Antibody designs against a Paenibacillus tail fiber assembly protein

Target sequence: MSKIGPKVYYRKTTGEVIYITSQVESPWAVETTKEQDMGFYPQLKGFDPEQVDVLKLEFDKYTEDFTRAKSYWVNPDTGKLEFAYVDTGESKPDYQAPLTEQVSDLKARQDSTEAALLALMDVTKA

Starting antibody Fv, numbered sequentially along each chain: VH: EVKLEESGGGLVQPGRSMKLSCVASGFTFSDYIMNWVRQSPEKGLEWIAQILTKSDNYETYYSDSVKGRFTISRDDSKSSVYLQMKNLRSEDMGIYYCTWLNKGVLNWGQGTSVTVSS VL: DVVMTQTPLSLPVSLGDQASISCRSSQSIDKDPNLMFLHWYLQKPGQSPKLLIHRVSIRASGVPDRFSGSGSGTDFTLKISRVEAEDLGVYFCSQPSGYSETFGGGTKLELK

Predicted complex (target, then binder):
Amino acid sequence: MSKIGPKVYYRKTTGEVIYITSQVESPWAVETTKEQDMGFYPQLKGFDPEQVDVLKLEFDKYTEDFTRAKSYWVNPDTGKLEFAYVDTGESKPDYQAPLTEQVSDLKARQDSTEAALLALMDVTKA
Amino acid sequence: EVKLEESGGGLVQPGRSMKLSCVASGFTFSDYIMNWVRQSPEKGLEWIAQILTKSDNYETYYSDSVKGRFTISRDDSKSSVYLQMKNLRSEDMGIYYCTWLNKGVLNWGQGTSVTVSS
Amino acid sequence: DVVMTQTPLSLPVSLGDQASISCRSSQSIDKDPNLMFLHWYLQKPGQSPKLLIHRVSIRASGVPDRFSGSGSGTDFTLKISRVEAEDLGVYFCSQPSGYSETFGGGTKLELK
């Protein structure tokens, strides 16, 4: 089974998302190059290839974040996809890391804090 | 050099069973999806069955014309794929090709002939 | 189910002629470039099918440039600019769909 995740095409300098390709799951699916995609999709035609970059996502990556977000971009400073989940009415969306990753990070910190507390309790008993 | 060698065909009576085999060499067999395709004068080329790899839990798919009667299987240690055909009918007659799927296209063996006749 | 219709069923030619073979799908071919799978196979007499053109227009390795493929949507064409003796045989178009593949009925390229 070939599983091809979405590809996020964006402007290199601004991070503005131009087009996101659909993901594909098929035994027959074949990966495509940036040149092939830019020649095929009308949304990408007319862009200078040197001014466009692509972020290739794994299959099903960020599906919930895409569903919940109001907008998204690729942060040009980090190269990472970020999401705005709430429309604040401001001219600049409130972009942040994917909520799914933030929850995972908070869980990891909670586990680390718990382990440190248990270790401290062992020392005080000695 | 890639080789696919089918065997097990021959003459069989309607309602009986037959098992086809295909032995592969020249590529890492366990990494590739395998198919059976048959060719008859009446229907031309017809896809019959597919078996996926270990990472896809060896899932199988069948054309409606053979579902419930045919079973595809594989043995990665022997680089082999099989087609168990039960309750054979005259419309099952033809040349059966073992194929491997690589980058969206089929690569074909030489075929084995199945004749269904009383 | 997808049905692939090839025309003509038989195409008699003289060596050096131009040949054109048509394939029509009952459903539009998927426009996703990861799934644009209209392929052409050539079956020479006594042989199994061999890949000729994949993804509408891309020649397989070793296929001469006198072969060209084109088309979109439901209508596809294979052209041979000058037929040679080794080009004789049966041409099949195909389209994968889901887990299966559907083949056209074949076009026999043969000498007059």
């Amino acid at each position: 089974m070939s599983k091809i995740g979405p590809k996020v095409y964006y402007r290199k300098t601004t991070g503005e998302v131009i087009y996101i390709t659909s993901q594909v799951e098929s035994p027959w699916a074949v990966e495509t190059t940036k040149e092939q995609d830019m020649g095929f999709y009308p949304q990408l035609k007319g862009f200078d290839p040197e001014q466009v970059d692509v972020l290739k996502l794994e299959f099903d990556k960020y599906t919930e974040d895409f569903t919940r977000a109001k907008s998204y971009w690729v942060n040009p400073d980090t190269g990472k996809l970020e999401f705005a989940y709430v429309d604040t009415g401001e001219s600049k969306p409130d972009y942040q890391a994917p909520l799914t990753e933030q929850v995972s990070d908070l869980k990891a910190r909670q586990d680390s804090t718990e382990a440190a507390l248990l270790a401290l309790m062992d020392v005080t008993k000695a | 050099e890639v080789k696919l060698e089918e065997s097990g065909g021959g003459l069989v009576q309607p309602g009986r069973s037959m098992k086809l085999s295909c032995v592969a060499s020249g590529f890492t067999f366990s990494d590739y999806i395998m198919n059976w395709v048959r060719q008859s004068p009446e229907k031309g080329l017809e896809w019959i069955a597919q078996i996926l790899t270990k990472s896809d839990n060896y899932e199988t798919y069948y054309s409606d014309s053979v579902k419930g009667r045919f079973t595809i299987s594989r043995d990665d240690s022997k680089s082999s794929v099989y087609l168990q055909m039960k309750n054979l009918r005259s419309e099952d007659m033809g040349i059966y090709y073992c194929t491997w799927l690589n980058k969206g296209v089929l690569n074909w063996g030489q075929g084995t002939s199945v004749t269904v006749s009383s | 189910d997808v049905v692939m219709t090839q025309t003509p069923l038989s195409l008699p030619v003289s060596l050096g002629d131009q040949a054109s073979i048509s394939c029509r799908s009952s459903q539009s071919i998927d426009k996703d470039p990861n799934l644009m799978f209209l392929h052409w196979y050539l079956q020479k007499p006594g042989q199994s099918p061999k890949l000729l053109i994949h993804r509408v227009s891309i020649r397989a390795s070793g296929v001469p440039d006198r072969f060209s493929g084109s088309g979109s949507g439901t209508d596809f064409t294979l052209k041979i600019s000058r037929v040679e003796a080794e080009d004789l045989g049966v041409y099949f178009c195909s389209q994968p769909s889901g887990y299966s593949e559907t083949f056209g009925g074949g076009t026999k390229l043969e000498l007059k």

All structures and shifts in binding here come from computation, not from measurement.

1. What is the effect of heavy-chain K103D/light-chain F37L on binding? Prediction: binding improves, and both changes are kept. Heavy-chain 103, in CDR-H3, reverses its charge but still only grazes target Val30. In CDR-L1, the smaller Leu37 keeps phenylalanine's contact with target Trp28 and gives up Ala29, while light-chain Asn34 gains target Val24 but loses a hydrogen bond to Thr32. These contacts do not explain the gain.

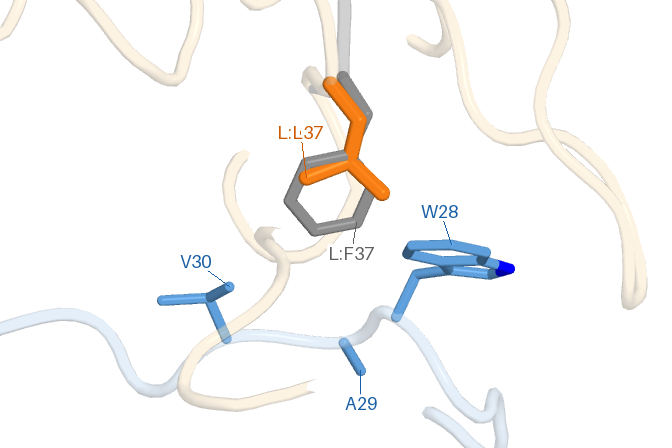
Light-chain F37L beside target Trp28, Ala29 and Val30, with the old side chain gray, the new one orange and the target's residues blue. Throughout, dashed lines are the polar contacts of just the one model drawn; the text goes by what most predictions agree on, which may be fewer bonds.

2. Does light-chain R55Q weaken the interaction? Prediction: no, it tightens, and the change is carried forward. Glutamine, like arginine, rests against target Val30 from CDR-L2, and light-chain Asn34 recovers its hydrogen bond to target Thr32. A shorter, uncharged side chain may sit more easily beside the nonpolar valine.

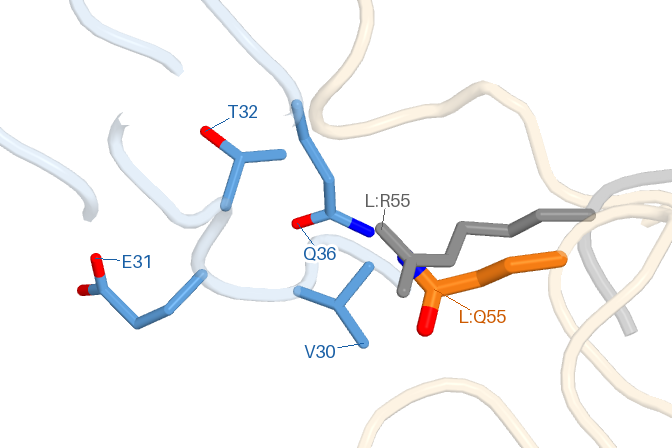
Light-chain R55Q with target Val30, Glu31, Thr32 and Gln36.

3. How does light-chain M36I fare against the best design so far? Prediction: it fares worse and is dropped. Either side chain meets target Phe40, but light-chain Asn34 loses its bond to target Thr32, and light-chain Gln55 leaves target Val30. In this pose, the stiffer, branched isoleucine may unsettle CDR-L1.

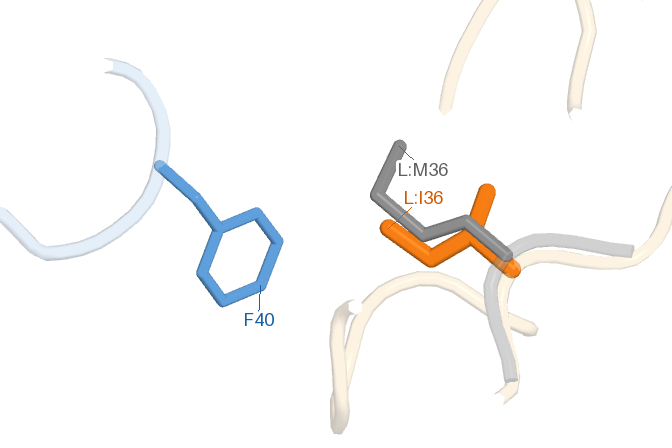
Light-chain M36I with target Phe40.

4. Is light-chain I29L/M36I a good or bad idea for binding? Prediction: a bad idea; binding drops sharply, and neither change is kept. Light-chain 36 still meets target Phe40, and light-chain 29 has no lasting target contact before or after. The loss exceeds that of M36I alone, so Leu29 may disturb the shape of CDR-L1.

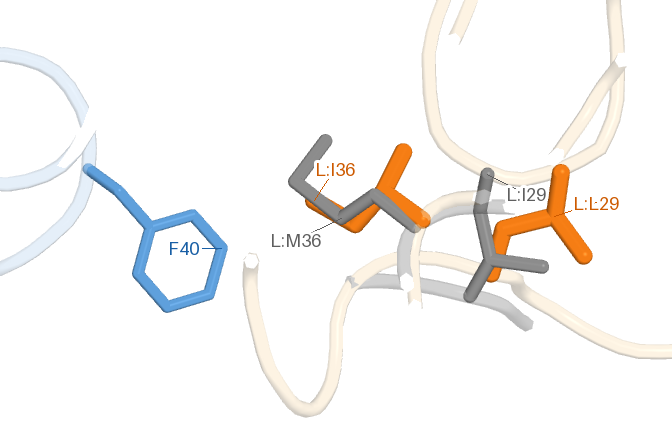
Light-chain I29L/M36I with target Phe40.

5. What is the likely effect of heavy-chain D56E/light-chain P96G? Prediction: a large loss in binding, so both are discarded. In CDR-H2, glutamate preserves aspartate's packing on target Met1 and its hydrogen bond to that backbone. In CDR-L3, Pro96 lies against target Trp28, which glycine hardly reaches. Losing the rigid, nonpolar ring is a plausible cause, though it is not tested alone.

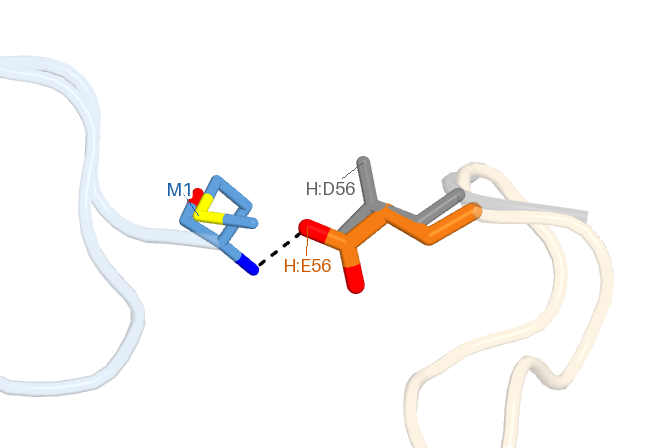
Heavy-chain D56E with target Met1.

6. Characterise the effect of light-chain N34L/M36I. Prediction: binding suffers greatly, and the pair is dropped. Light-chain Asn34 touches target Ile4 and Val24 and hydrogen-bonds to Val30 and Thr32, whereas leucine keeps only Val24. Light-chain Ile36 adds target Thr32 to its Phe40 contact. The pose shifts, taking light-chain Pro33 off target Phe40 and Tyr41, perhaps with too little gained in return.

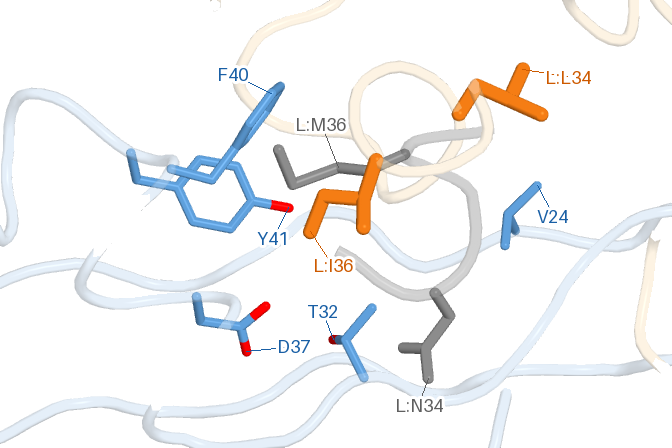
Light-chain N34L/M36I with target Val24, Thr32, Phe40 and Tyr41, the old binder laid onto the new pose.

7. Does light-chain N34L/E101M weaken the interaction? Prediction: no, it tightens, and both changes are kept. Light-chain Leu34 again gives up asparagine's hydrogen bonds, and the pose again shifts. In CDR-L3, Met101 replaces a charged glutamate against target Trp28. Heavy-chain Asn35 and Trp47 now also reach that ring, and heavy-chain Leu52 reaches target Met1. A fuller, less charged pocket around the tryptophan may outweigh the lost bonds.

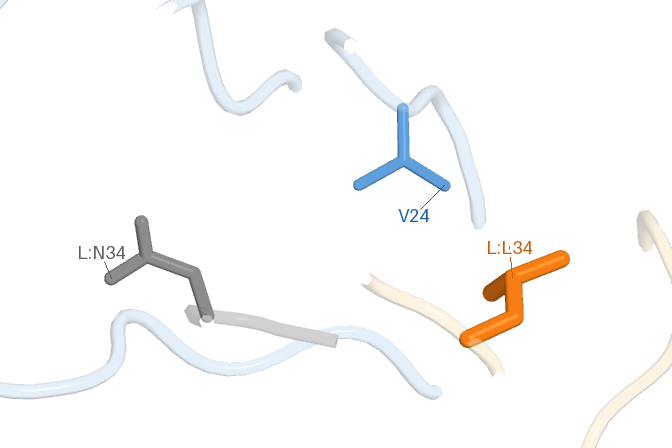
Light-chain N34L with target Val24, the old binder laid onto the new pose.

8. How does heavy-chain N102D/light-chain M36I compare with the best design so far? Prediction: it fares better, and both are carried forward. Heavy-chain 102, in CDR-H3, makes no stable target contact in either form. Light-chain Ile36 retains methionine's contacts with target Thr32, Gln36 and Phe40, but not Tyr41. Heavy-chain Gln50 gains target Trp28, and light-chain Asp32 gains hydrogen bonds to target Ser22. Isoleucine may suit the shifted pose, but the credit cannot be divided.

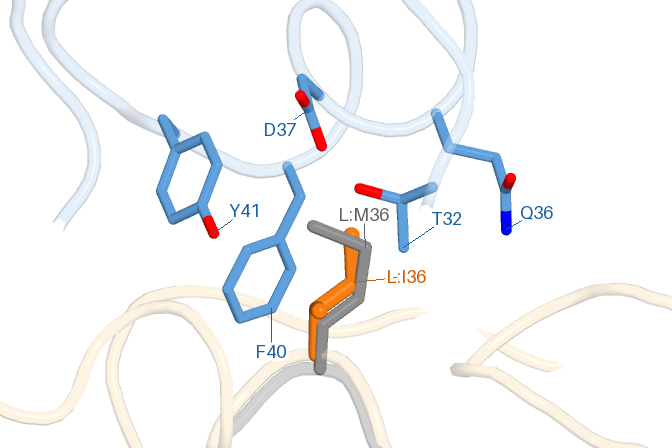
Light-chain M36I with target Thr32, Gln36, Phe40 and Tyr41.

9. Is light-chain I36H a good or bad idea for binding? Prediction: a bad idea; binding drops, and isoleucine stays. Histidine keeps target Phe40 but loses Thr32 and Gln36. Hydrogen bonds from light-chain Asp30 to target Ser22 and from light-chain Asp32 to target Tyr19 also disappear. A flat, polar ring probably fills this site on the target's helix less well.

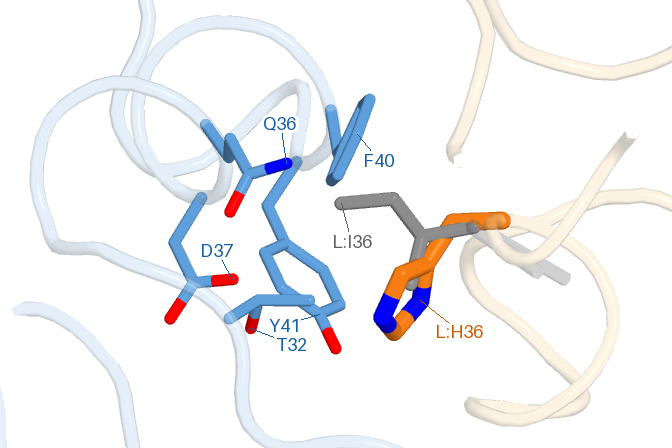
Light-chain I36H with target Thr32, Gln36 and Phe40.

10. What is the likely effect of light-chain Y99N/M101R? Prediction: a steep loss in binding, and neither is kept. In CDR-L3, Asn99 retains the backbone hydrogen bond to target Trp28 but loses tyrosine's packing on Met1, Ser26 and Pro27. Light-chain Arg101 still touches target Trp28, while heavy-chain Asn35 and Gln50 no longer do. Removing the aromatic ring and putting charge in the pocket could both contribute.

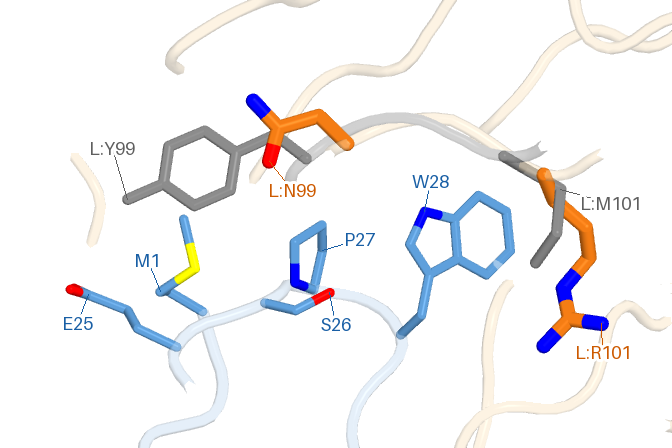
Light-chain Y99N/M101R with target Met1, Ser26, Pro27 and Trp28.

11. Characterise the effect of light-chain Y99W. Prediction: binding suffers badly, so tyrosine stays. The new ring keeps target Met1 and Pro27, and the backbone bond to Trp28 survives, but contact with Ser26 goes. Heavy-chain Gln50, Leu52 and Tyr61 lose target Trp28, Pro27 and Met1, respectively. The site seems to need a ring of tyrosine's size and shape.

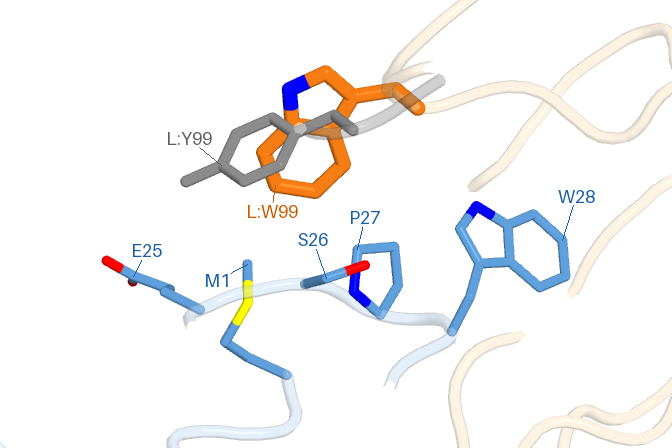
Light-chain Y99W with target Met1, Ser26, Pro27 and Trp28.

12. Does heavy-chain D103N/light-chain I36T weaken the interaction? Prediction: yes, greatly, and both are dropped. Heavy-chain 103 loses its charge and still only brushes target Val30. Light-chain Thr36, smaller and more polar than isoleucine, holds target Phe40 but loses Thr32 and Gln36. This echoes histidine and suggests a need for nonpolar bulk, although D103N may share the cost.

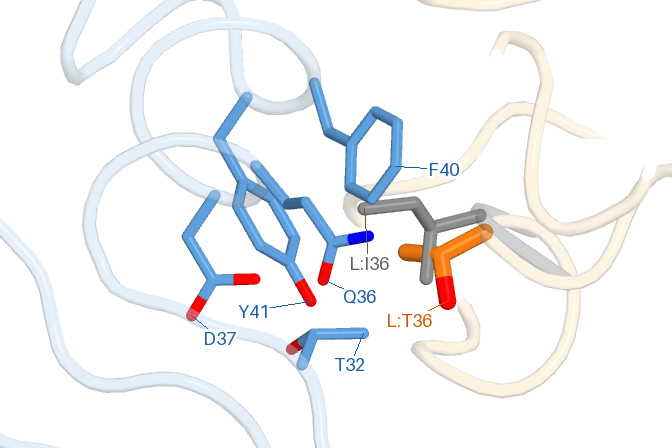
Light-chain I36T with target Thr32, Gln36 and Phe40.

13. How does light-chain I29L/Q55R fare against the best design so far? Prediction: it fares far worse and is set aside. Light-chain Leu29 newly reaches target Phe40. Light-chain Arg55 trades glutamine's hydrogen bond to target Gln36 for contact with Val30 and a bond to the Glu31 backbone. Light-chain Asp30 and Asp32 lose bonds to target Ser22 and Tyr19. Either change might displace CDR-L1, and both residues appear in earlier designs predicted to be weaker.

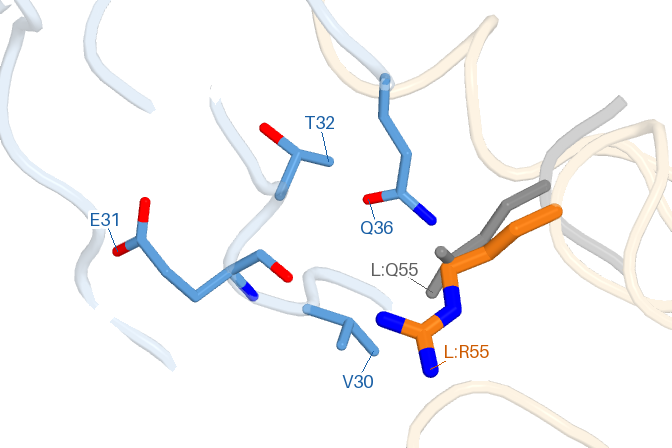
Light-chain Q55R with target Val30, Glu31 and Gln36.

14. Is light-chain D32P/L35F a good or bad idea for binding? Prediction: a bad idea; binding falls steeply, and neither is kept. Light-chain Asp32 hydrogen-bonds to target Tyr19 and Ser22, and through its backbone to Tyr41. Proline, lacking both a carboxylate and a backbone NH, merely rests against target Tyr41. Light-chain 35 meets target Phe40 either way, so the lost bonds are the likelier cause.

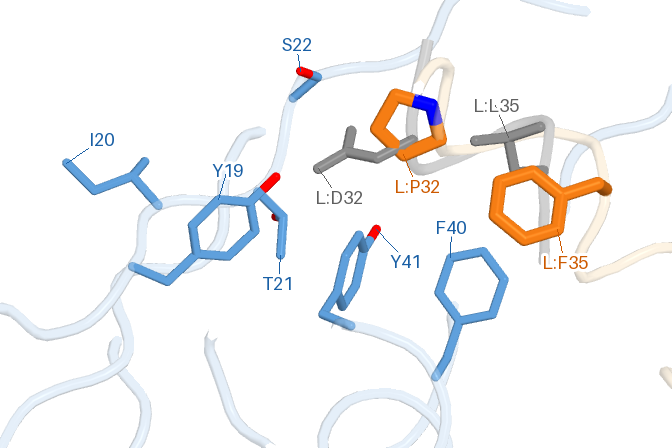
Light-chain D32P/L35F with target Tyr19, Ser22, Phe40 and Tyr41.

15. What is the likely effect of light-chain L37V/Q55R? Prediction: a loss in binding, so both are discarded. Light-chain Val37 loses leucine's contact with target Ala29 and only skims Trp28 and Val30, perhaps because it is too short. Light-chain Arg55 again swaps the bond to target Gln36 for Val30 and Glu31. Either could account for the loss.

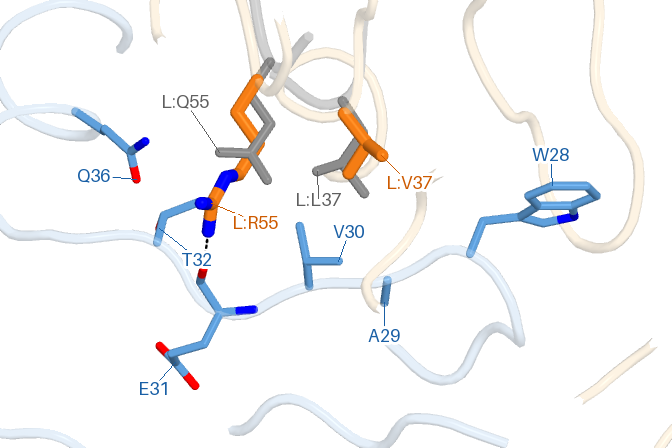
Light-chain L37V/Q55R with target Trp28, Ala29, Val30, Glu31 and Gln36.

16. Characterise the effect of light-chain L37I/I58D. Prediction: binding suffers heavily, and the pair is dropped. Light-chain Ile37 touches target Val30 instead of Ala29. In CDR-L2, Asp58 replaces isoleucine's packing on target Gln36 with a hydrogen bond. Heavy-chain Gln50, Leu52 and Tyr61 also lose contacts. The new bond may not repay the cost of shielding a charge from water, though the altered branching at light-chain 37 could also matter.

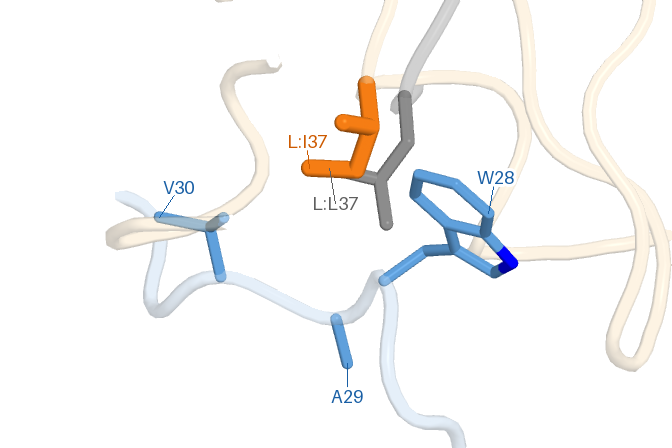
Light-chain L37I with target Trp28, Ala29 and Val30.

Design 8 is the best overall and is predicted to bind far better than the start. It carries heavy-chain N102D/K103D and light-chain N34L/M36I/F37L/R55Q/E101M.

Final sequence: VH: EVKLEESGGGLVQPGRSMKLSCVASGFTFSDYIMNWVRQSPEKGLEWIAQILTKSDNYETYYSDSVKGRFTISRDDSKSSVYLQMKNLRSEDMGIYYCTWLDDGVLNWGQGTSVTVSS VL: DVVMTQTPLSLPVSLGDQASISCRSSQSIDKDPLLILLHWYLQKPGQSPKLLIHQVSIRASGVPDRFSGSGSGTDFTLKISRVEAEDLGVYFCSQPSGYSMTFGGGTKLELK

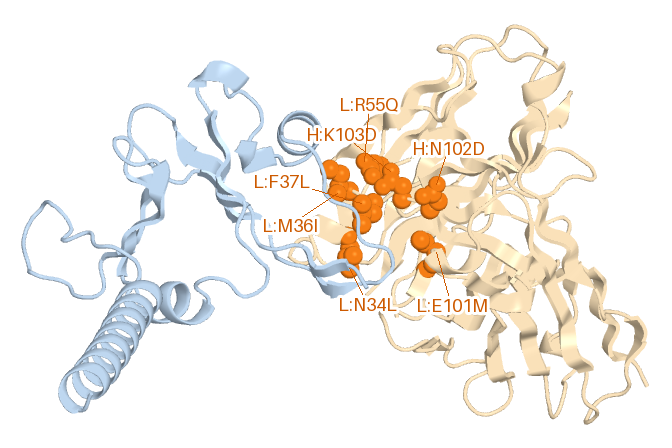
The whole final complex, with the target pale blue, the binder pale orange and the side chains that differ from the start as orange spheres.

The predictions favor enclosing target Trp28 in an uncharged pocket built from light-chain Pro96 and Met101 and heavy-chain Asn35, Trp47, Gln50, Leu101 and Leu106. Beside it, they favor tyrosine at light-chain 99, lying across target Met1, Ser26 and Pro27, with heavy-chain Leu52, Asp56 and Tyr61 also holding target Met1.

Along CDR-L1, they favor aliphatic side chains: Leu34 on target Val24, Leu35 on target Phe40, Leu37 on target Ala29 and, in the final pose, Ile36 on target Thr32, Gln36 and Phe40. Polar groups are preferred at light-chain Asp32, bonding to target Tyr19 and Ser22, and at light-chain Gln55, bonding to target Gln36.

The clearest things to avoid, each tested alone, are light-chain Arg55, His36 and Trp99. Paired changes also caution against light-chain Leu29, Pro32, Thr36, Val37, Ile37, Asp58, Gly96, Asn99 and Arg101.